The target is an ACT domain-containing protein from Nocardioides, or possibly a single domain of it.

Target sequence: MTILRARAVDGNAMLTRLASVLGPFSIGHFEYVVGSGDDVLVVIGVRGDAWQARRVAAKVDRLIGVHDVVVEEAVDAAS

Starting nanobody, numbered sequentially along the chain: QVQLVESGGGLVQPGRSLRLSCAASGYDISNYYNAWYRQAPGKQRELVASIFIPGDTVYADSVKGRFTISRDNGKNTVYLQMNSLKPEDTAVYYCNVAFNDYWGQGTQVTVSS

This is the structural model for those sequences.
């Protein structure tokens, strides 16, 4: 699983737009946290190989109101 | 105001352990994604370990089985327990809370004979 982090501006169906981009992919984790004002902190865990995660990152980065998209190293879950 | 105080670094011999602490103030760590990163000289900063809001954890392959991220919500503190340290673990270690654009000075970990 590869973790993506992003910042977004809350409002005008931002959550729905993110969901539309993510729908075709296998997502293992999703966090959407509204902070101060309109700021949203987004964390996405993408299952599969790093190529899938980079595809998700590219699509998310194109959304109006999303910025600072960072692709982290591939990681494994522990319990 | 959000503040993060990293501590617990030092010089240790290979095979020893260290525990890093990230004391947070100005927000509740249980409401955010928290992570430890490291940067060795001449290398890019890399993710080491993360803890998600529900408490699930993930690790970089290079540290899996040796490092453990945890949190104490009562102390508002995130920890990194580092066992079986290797020279390759030598780096400045940073905690990051949610998407804080601020990267402090970090805490130096040096693993050497």
């Amino acid at each position: 699983m590869t973790i993506l982090r992003a910042r977004a501006v809350d409002g005008n169906a931002m959550l729905t737009r993110l969901a539309s981009v993510l729908g075709p992919f296998s997502i293992g984790h999703f966090e959407y946290v509204v902070g101060s004002g309109d700021d949203v902190l987004v964390v996405i865990g993408v299952r599969g190989d790093a190529w899938q995660a980079r595809r998700v990152a590219a699509k998310v980065d194109r959304l109006i109101g999303v910025h600072d998209v960072v692709v982290e190293e591939a990681v494994d879950a522990a319990s | 105001q959000v503040q993060l105080v990293e501590s617990g670094g030092g010089l240790v011999q290979p095979g020893r352990s260290l525990r890093l602490s990230c004391a947070a103030s100005g927000y509740d760590i249980s409401n955010y994604y928290n992570a430890w990163y490291r940067q060795a000289p001449g290398k890019q900063r890399e993710l080491v370990a993360s803890i998600f809001i529900p408490g699930d954890t993930v690790y970089a392959d290079s540290v899996k089985g040796r490092f453990t991220i945890s949190r104490d919500n009562g102390k508002n503190t995130v920890y990194l327990q580092m066992n079986s340290l290797k020279p390759e673990d030598t780096a400045v270690y940073y905690c990051n809370v949610a998407f804080n654009d601020y990267w402090g000075q970090g805490t130096q970990v040096t693993v050497s004979s």

All structures and binding outcomes below came from a prediction model, and none was measured.

The first candidate made the mutation P54->I in the binder's CDR2, where the proline lay against target H29. Computed binding went up, and this became the running best. The isoleucine only grazed target H29 and E31, while binder D56 moved against H29 and binder Y32 lost contact with target V33. With so little direct contact, the benefit may have come from freeing the loop of proline's backbone constraint.

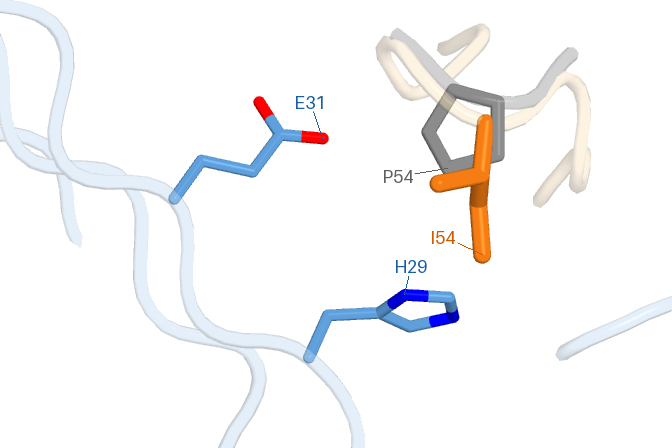
P54->I near target H29 and E31, with the old side chain in gray, the new one in orange and target residues in blue. These views use one predicted model apiece and draw its polar contacts as dashes; the description keeps to bonds found in a majority of the models.

The next candidate combined F52->S and T57->Y in CDR2 with A98->R in CDR3. F52 had covered target M1, I3, H29, E31 and V43, T57 had shared a backbone hydrogen bond with target A78, and A98 had made one to target R5. The predicted effect was strongly negative, and the model could not place the binder reliably. Stripping away a broadly contacting ring and putting an arginine near the target's R5 were both plausible causes.

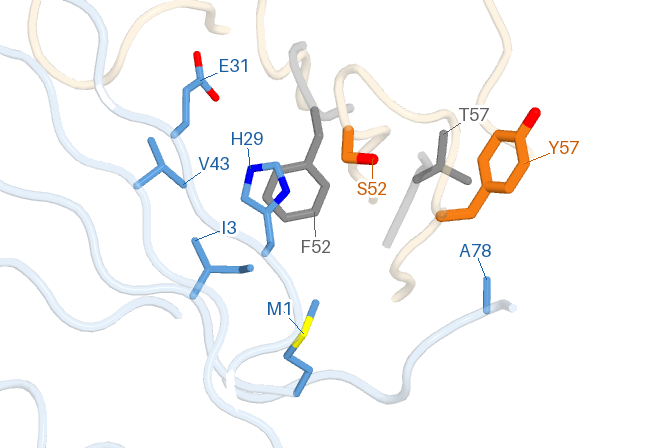
F52->S and T57->Y with target M1, I3, H29, E31, V43 and A78.

In CDR1, Y32->M and Y33->D replaced tyrosines that rested on target L41 and on target I3, R5 and V43, respectively. This pair was predicted to weaken binding sharply, leaving no dependable pose. Aspartate would be a poor partner for the hydrophobic I3 and V43, although its effect could not be separated from the methionine's.

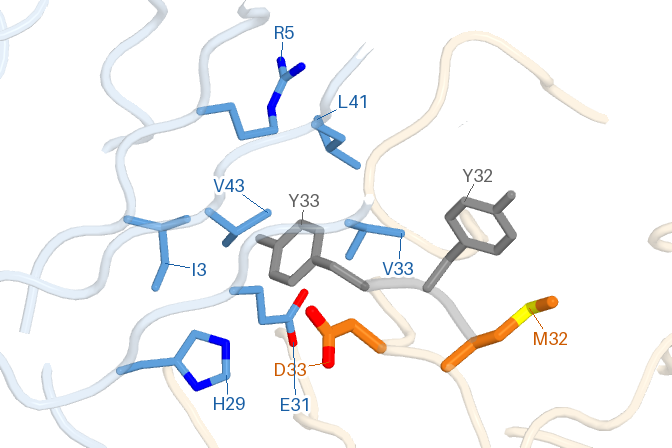
Y32->M and Y33->D with target I3, R5, V33, L41 and V43.

A98->G, tried alone, trimmed the CDR3 residue whose backbone bonded to target R5. Computed binding hardly moved, and the running best was retained. The glycine brushed target R5 and L41, binder N96 gained a hydrogen bond to R5, and binder Y32 returned to target V33. Binder L47 and Y59 lost their contacts with the target's tail, so these changes may have cancelled out.

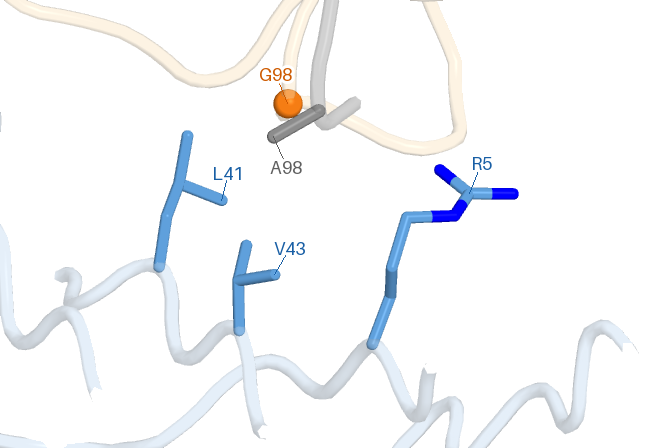
A98->G beside target R5, L41 and V43.

A98->G was then joined by I53->A and D56->N in CDR2. I53 had pressed against target E31 and bonded to it through the backbone, while D56 had leaned on target H29. The candidate was inferior by the score. A53 kept the hydrogen bond without the packing, and N56 had no lasting target contact. Since the glycine alone had been neutral, the CDR2 losses were the likelier explanation.

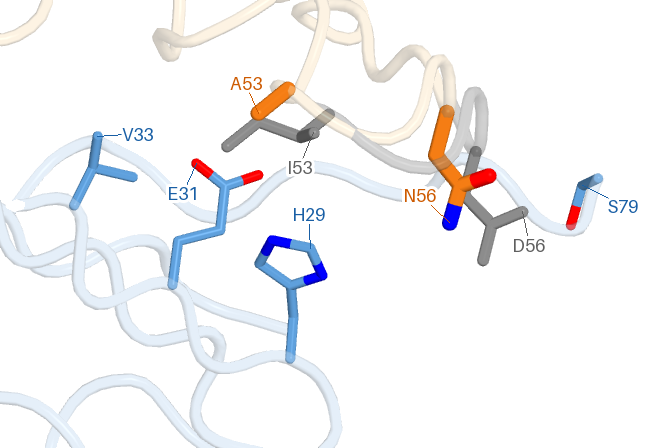
I53->A and D56->N near target H29, E31 and V33.

I53->N changed just the binder residue that packed against and hydrogen-bonded to target E31. A large predicted loss followed, with no reliable placement of the binder. Asparagine retains the backbone groups needed for that bond, which suggested that isoleucine's branched, nonpolar side chain mattered too.

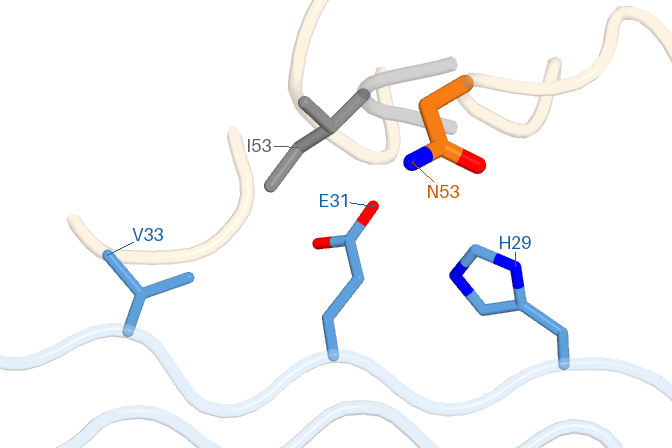
I53->N near target H29, E31 and V33.

One candidate spanned the CDRs with Y32->L, Y59->W and F99->W. Y32 had touched target L41, Y59 had paired its backbone with target D76 and lain against A78, and F99 had met target R7 and L41. The set was predicted to strengthen binding and was carried forward. L32 settled on target V33, and W99 on target G35 and L41. W59 paired its backbone with target V75 and packed against V75 and D76.

Binder V58, D61 and K64 also gained contacts around target A74 and V75. Binder D61 escaped the like charge of target D76, though K64 lost its salt bridge to that residue. This shifted grip on the tail may have helped, but the comparison credited only the mutations together.

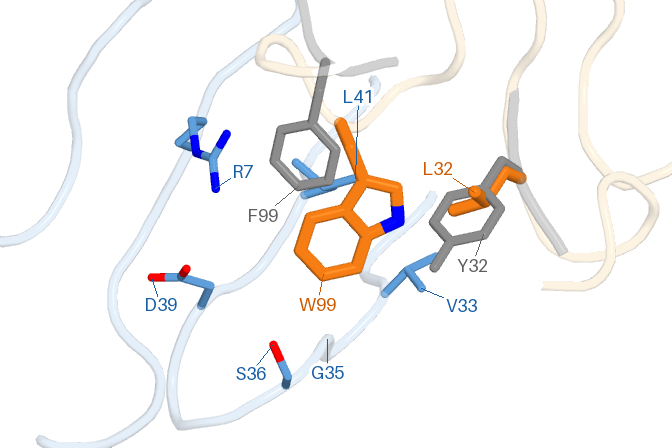
Y32->L and F99->W with target R7, V33, G35, D39 and L41.

On this background, N31->D in CDR1 was paired with A98->G. N31 had only skimmed target V33, and A98 had skimmed target L41 and V43. The result was a predicted gain, making this the running best. D31 remained at the edge of V33, and G98 lightly touched target R5 and L41. These contacts did not explain the gain, and the glycine's earlier neutral result came from a different background, so neither mutation could be singled out.

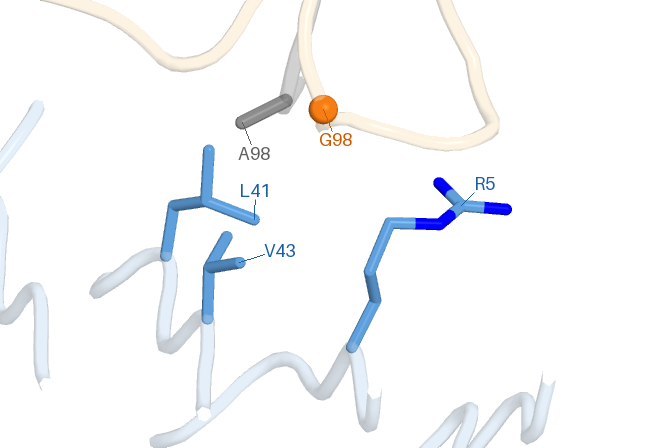
A98->G next to target R5, L41 and V43.

Y33->K, F52->W and N100->D came next. Y33 sat on target I3, R5 and V43, F52 spread from target M1 and I3 across to H29, E31 and V43, and N100 in CDR3 just reached target R5. Computed binding fell steeply, and no trustworthy pose emerged. Lysine might have been repelled by R5, or tryptophan might have overfilled the space that suited phenylalanine.

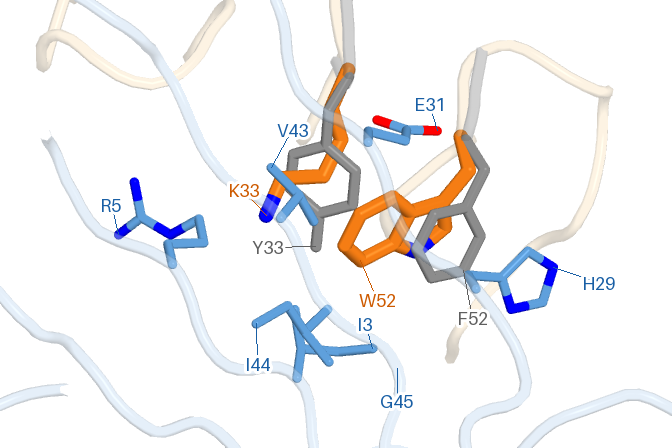
Y33->K and F52->W overlaid on the earlier design's pose, with target I3, R5, H29, E31 and V43.

T57->V and G98->E altered binder residues with only faint contacts, T57 to target D76 and G98 to target R5 and L41. The candidate was far inferior by the score, and its position on the target was uncertain. Glutamate might have been expected to pair with R5, but there may have been too little room for it. The valine could also have contributed.

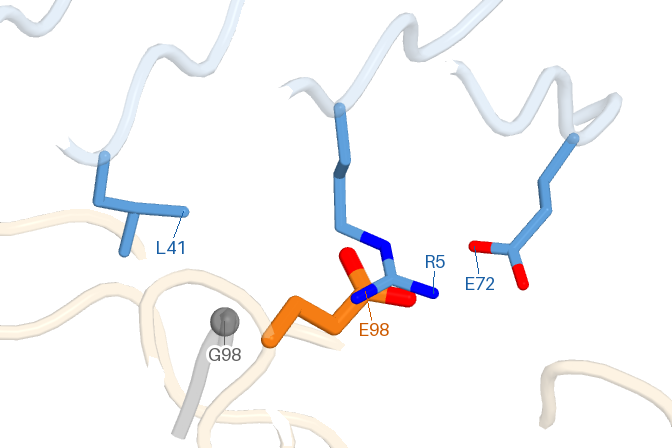
G98->E superimposed on the earlier design's pose, with target R5, L41 and E72.

W59->Y restored the original CDR2 residue in place of a tryptophan that bonded to the backbone of target V75 and lay along V75, D76 and A77. The predicted effect was heavily negative. The tyrosine kept only a glancing contact with V75, binder V58 came away from V75 and D76, and binder K64 lost its hydrogen bond to the D76 backbone. This isolated the tryptophan's value in the running best, where its larger ring probably held the tail in place for its neighbours.

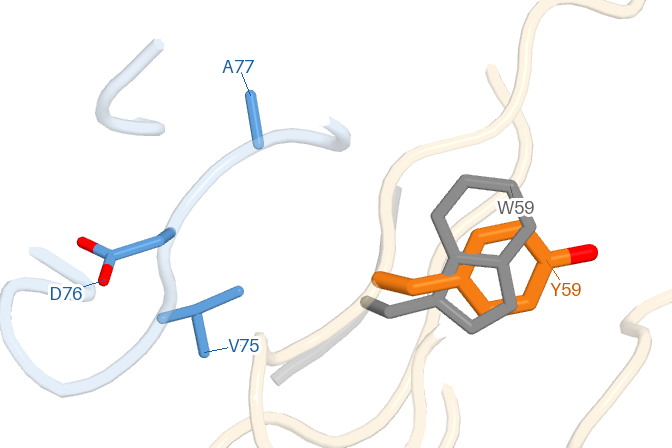
W59->Y alongside target V75, D76 and A77.

G98->R put a long cationic side chain where the binder's glycine had grazed target R5 and L41. It was predicted to weaken binding severely, and the model found no convincing pose. Repulsion from R5 was possible, but crowding would also account for the result of the candidate containing glutamate here.

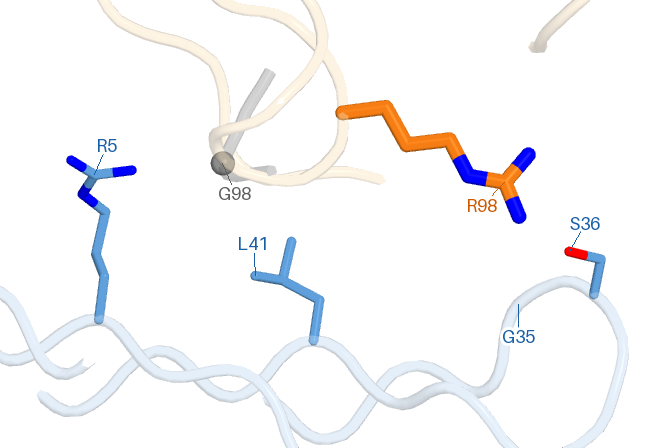
G98->R laid onto the earlier design's pose, with target R5, G35, S36 and L41.

Another candidate coupled I54->L, at the binder's contact with target H29, to G98->T, near target R5 and L41. Computed binding went down. The threonine did pack against L41, but the leucine made no consistent contact, and binder D56 lost a hydrogen bond to H29. Either the loosening around H29 or the added bulk at position 98 could have been responsible.

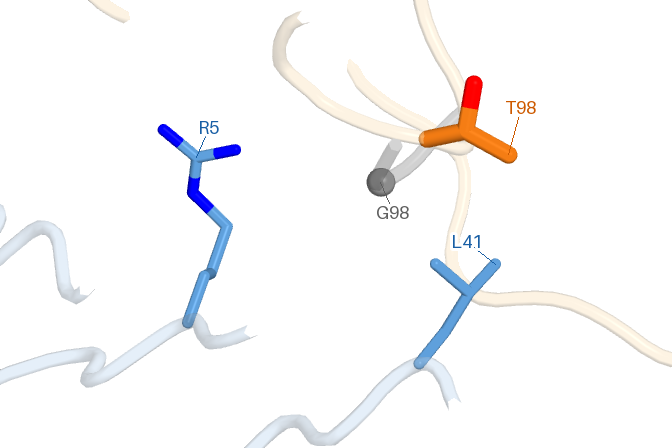
G98->T beside target R5 and L41.

Y33->M exchanged the binder's ring over target I3, R5 and V43 for a flexible nonpolar chain. The predicted loss was large. Methionine still reached R5 and V43 but missed I3, and binder D56 parted from target H29. Hydrophobicity alone was apparently insufficient, and the broad ring may also have helped to position CDR2.

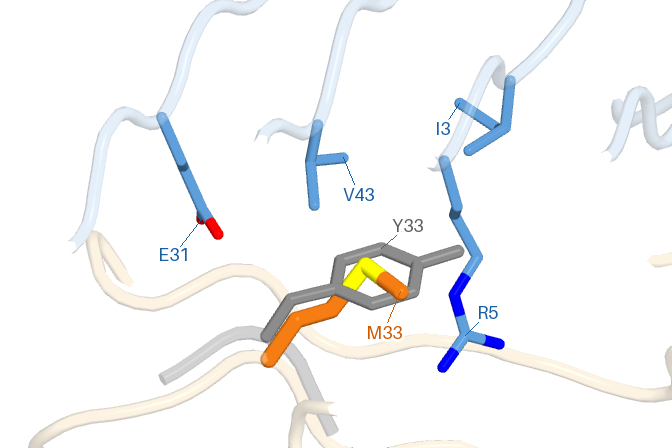
Y33->M with target I3, R5, E31 and V43.

I53->S placed a small hydroxyl-bearing residue where the binder's isoleucine had packed against target E31 and bonded to it through the backbone. Computed binding dropped a long way. The serine kept both interactions and added a hydrogen bond to E31, as did the backbone of binder Y33, but binder F52 lost its contact with E31. Together with the alanine and asparagine candidates, this suggested that isoleucine's nonpolar bulk supported the loop in a way extra hydrogen bonds could not replace.

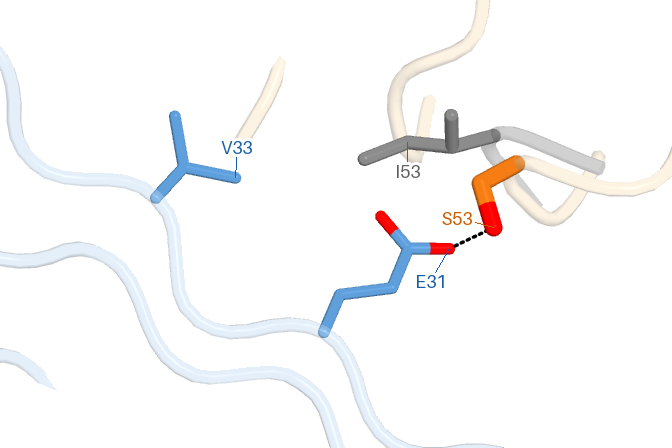
I53->S near target E31 and V33.

N96->Y enlarged a CDR3 residue that had made only marginal contact with target R5. This candidate was superior by the score and became the running best. The tyrosine packed against R5, and binder W99 gained contacts with target G35, D39 and V40. An aromatic face suits arginine's flat, charged end, and that pairing may have steadied the rest of CDR3.

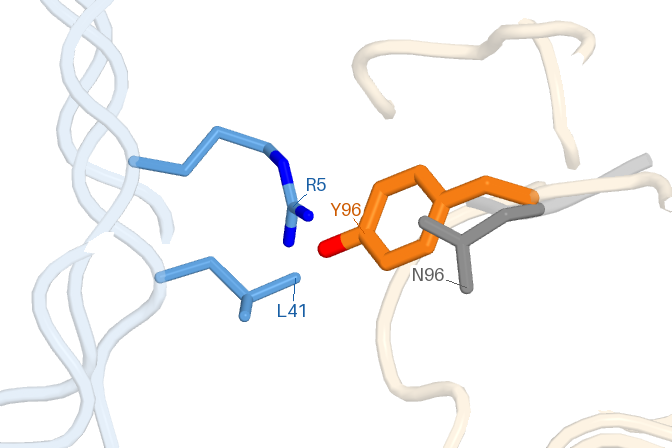
N96->Y with target R5 and L41.

S50->R and F52->V in CDR2 were combined with the reversion Y96->N. S50 had no regular target contact, F52 covered target M1, I3, H29, E31 and V43, and Y96 rested on target R5. The predicted effect was strongly negative, with no credible pose. Losing both aromatic contacts was a likely cause, and the arginine may have added crowding.

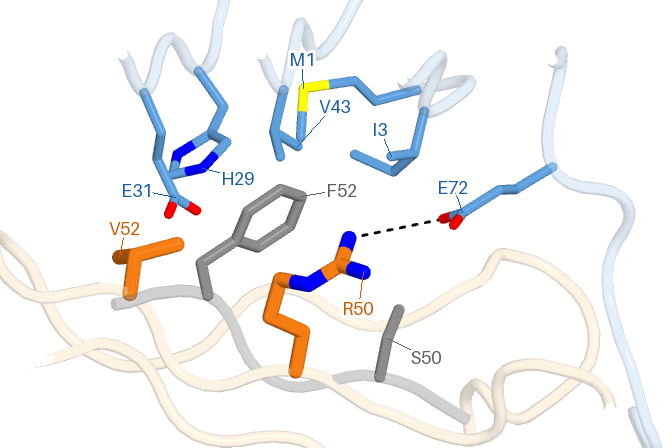
S50->R and F52->V with target M1, I3, H29, E31, V43 and E72.

I54->A shortened the binder side chain lying against target H29. Computed binding was essentially unchanged, so the isoleucine stayed. The alanine only brushed target E31, which fitted the idea that the earlier gain here owed more to removing proline than to isoleucine's own packing.

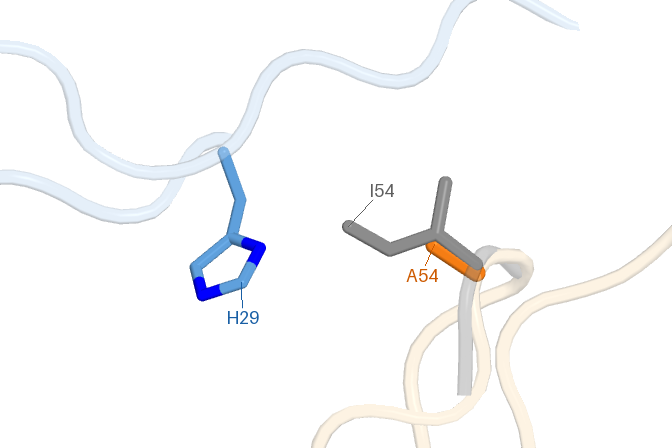
I54->A near target H29.

The best design overall was the candidate that introduced N96->Y, which also carried N31->D, Y32->L, P54->I, Y59->W, A98->G and F99->W. It was far superior to the starting nanobody by the score, and its interface was predicted with confidence.

Final sequence: QVQLVESGGGLVQPGRSLRLSCAASGYDISDLYNAWYRQAPGKQRELVASIFIIGDTVWADSVKGRFTISRDNGKNTVYLQMNSLKPEDTAVYYCYVGWNDYWGQGTQVTVSS

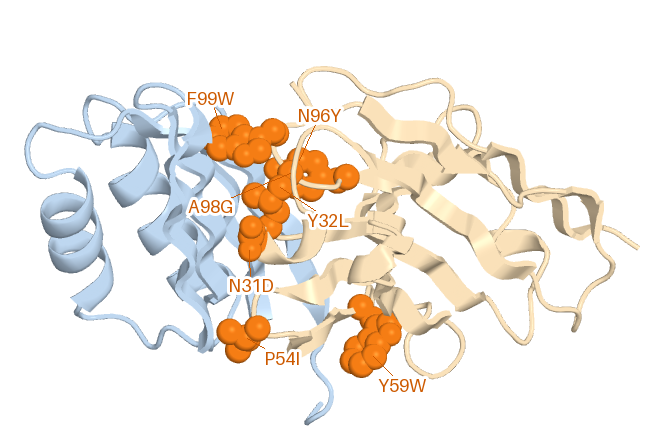
The whole final complex, with the target in pale blue, the binder in pale orange and side chains that differ from the start as orange spheres.

For this target, the predictions favored aromatic cover over the exposed face of its strands. Binder Y33 lay on target I3, R5 and V43, binder F52 spanned the patch from M1 and I3 to H29 and E31, and binder Y96 rested on R5. Every candidate that altered F52 was much poorer, though each also carried other mutations. Beside target E31, isoleucine was preferred at binder position 53, while position 54 accepted isoleucine or alanine. Along the target's V75 to A77 stretch, the predictions favored tryptophan at binder position 59, with backbone pairing and support from binder V58 and K64.

Binder W99 covered target R7, G35 and D39 to L41, although it was never tested alone. The hydrogen bonds from binder Y37 to target R5 and E72, and the salt bridge from binder D101 to target R7, appeared in both the starting and final designs but were not probed. The predictions argued for keeping glycine or alanine at binder position 98. They disfavored long, charged side chains there, small polar residues at position 53, and giving up the ring at position 33 or the tryptophan at position 59.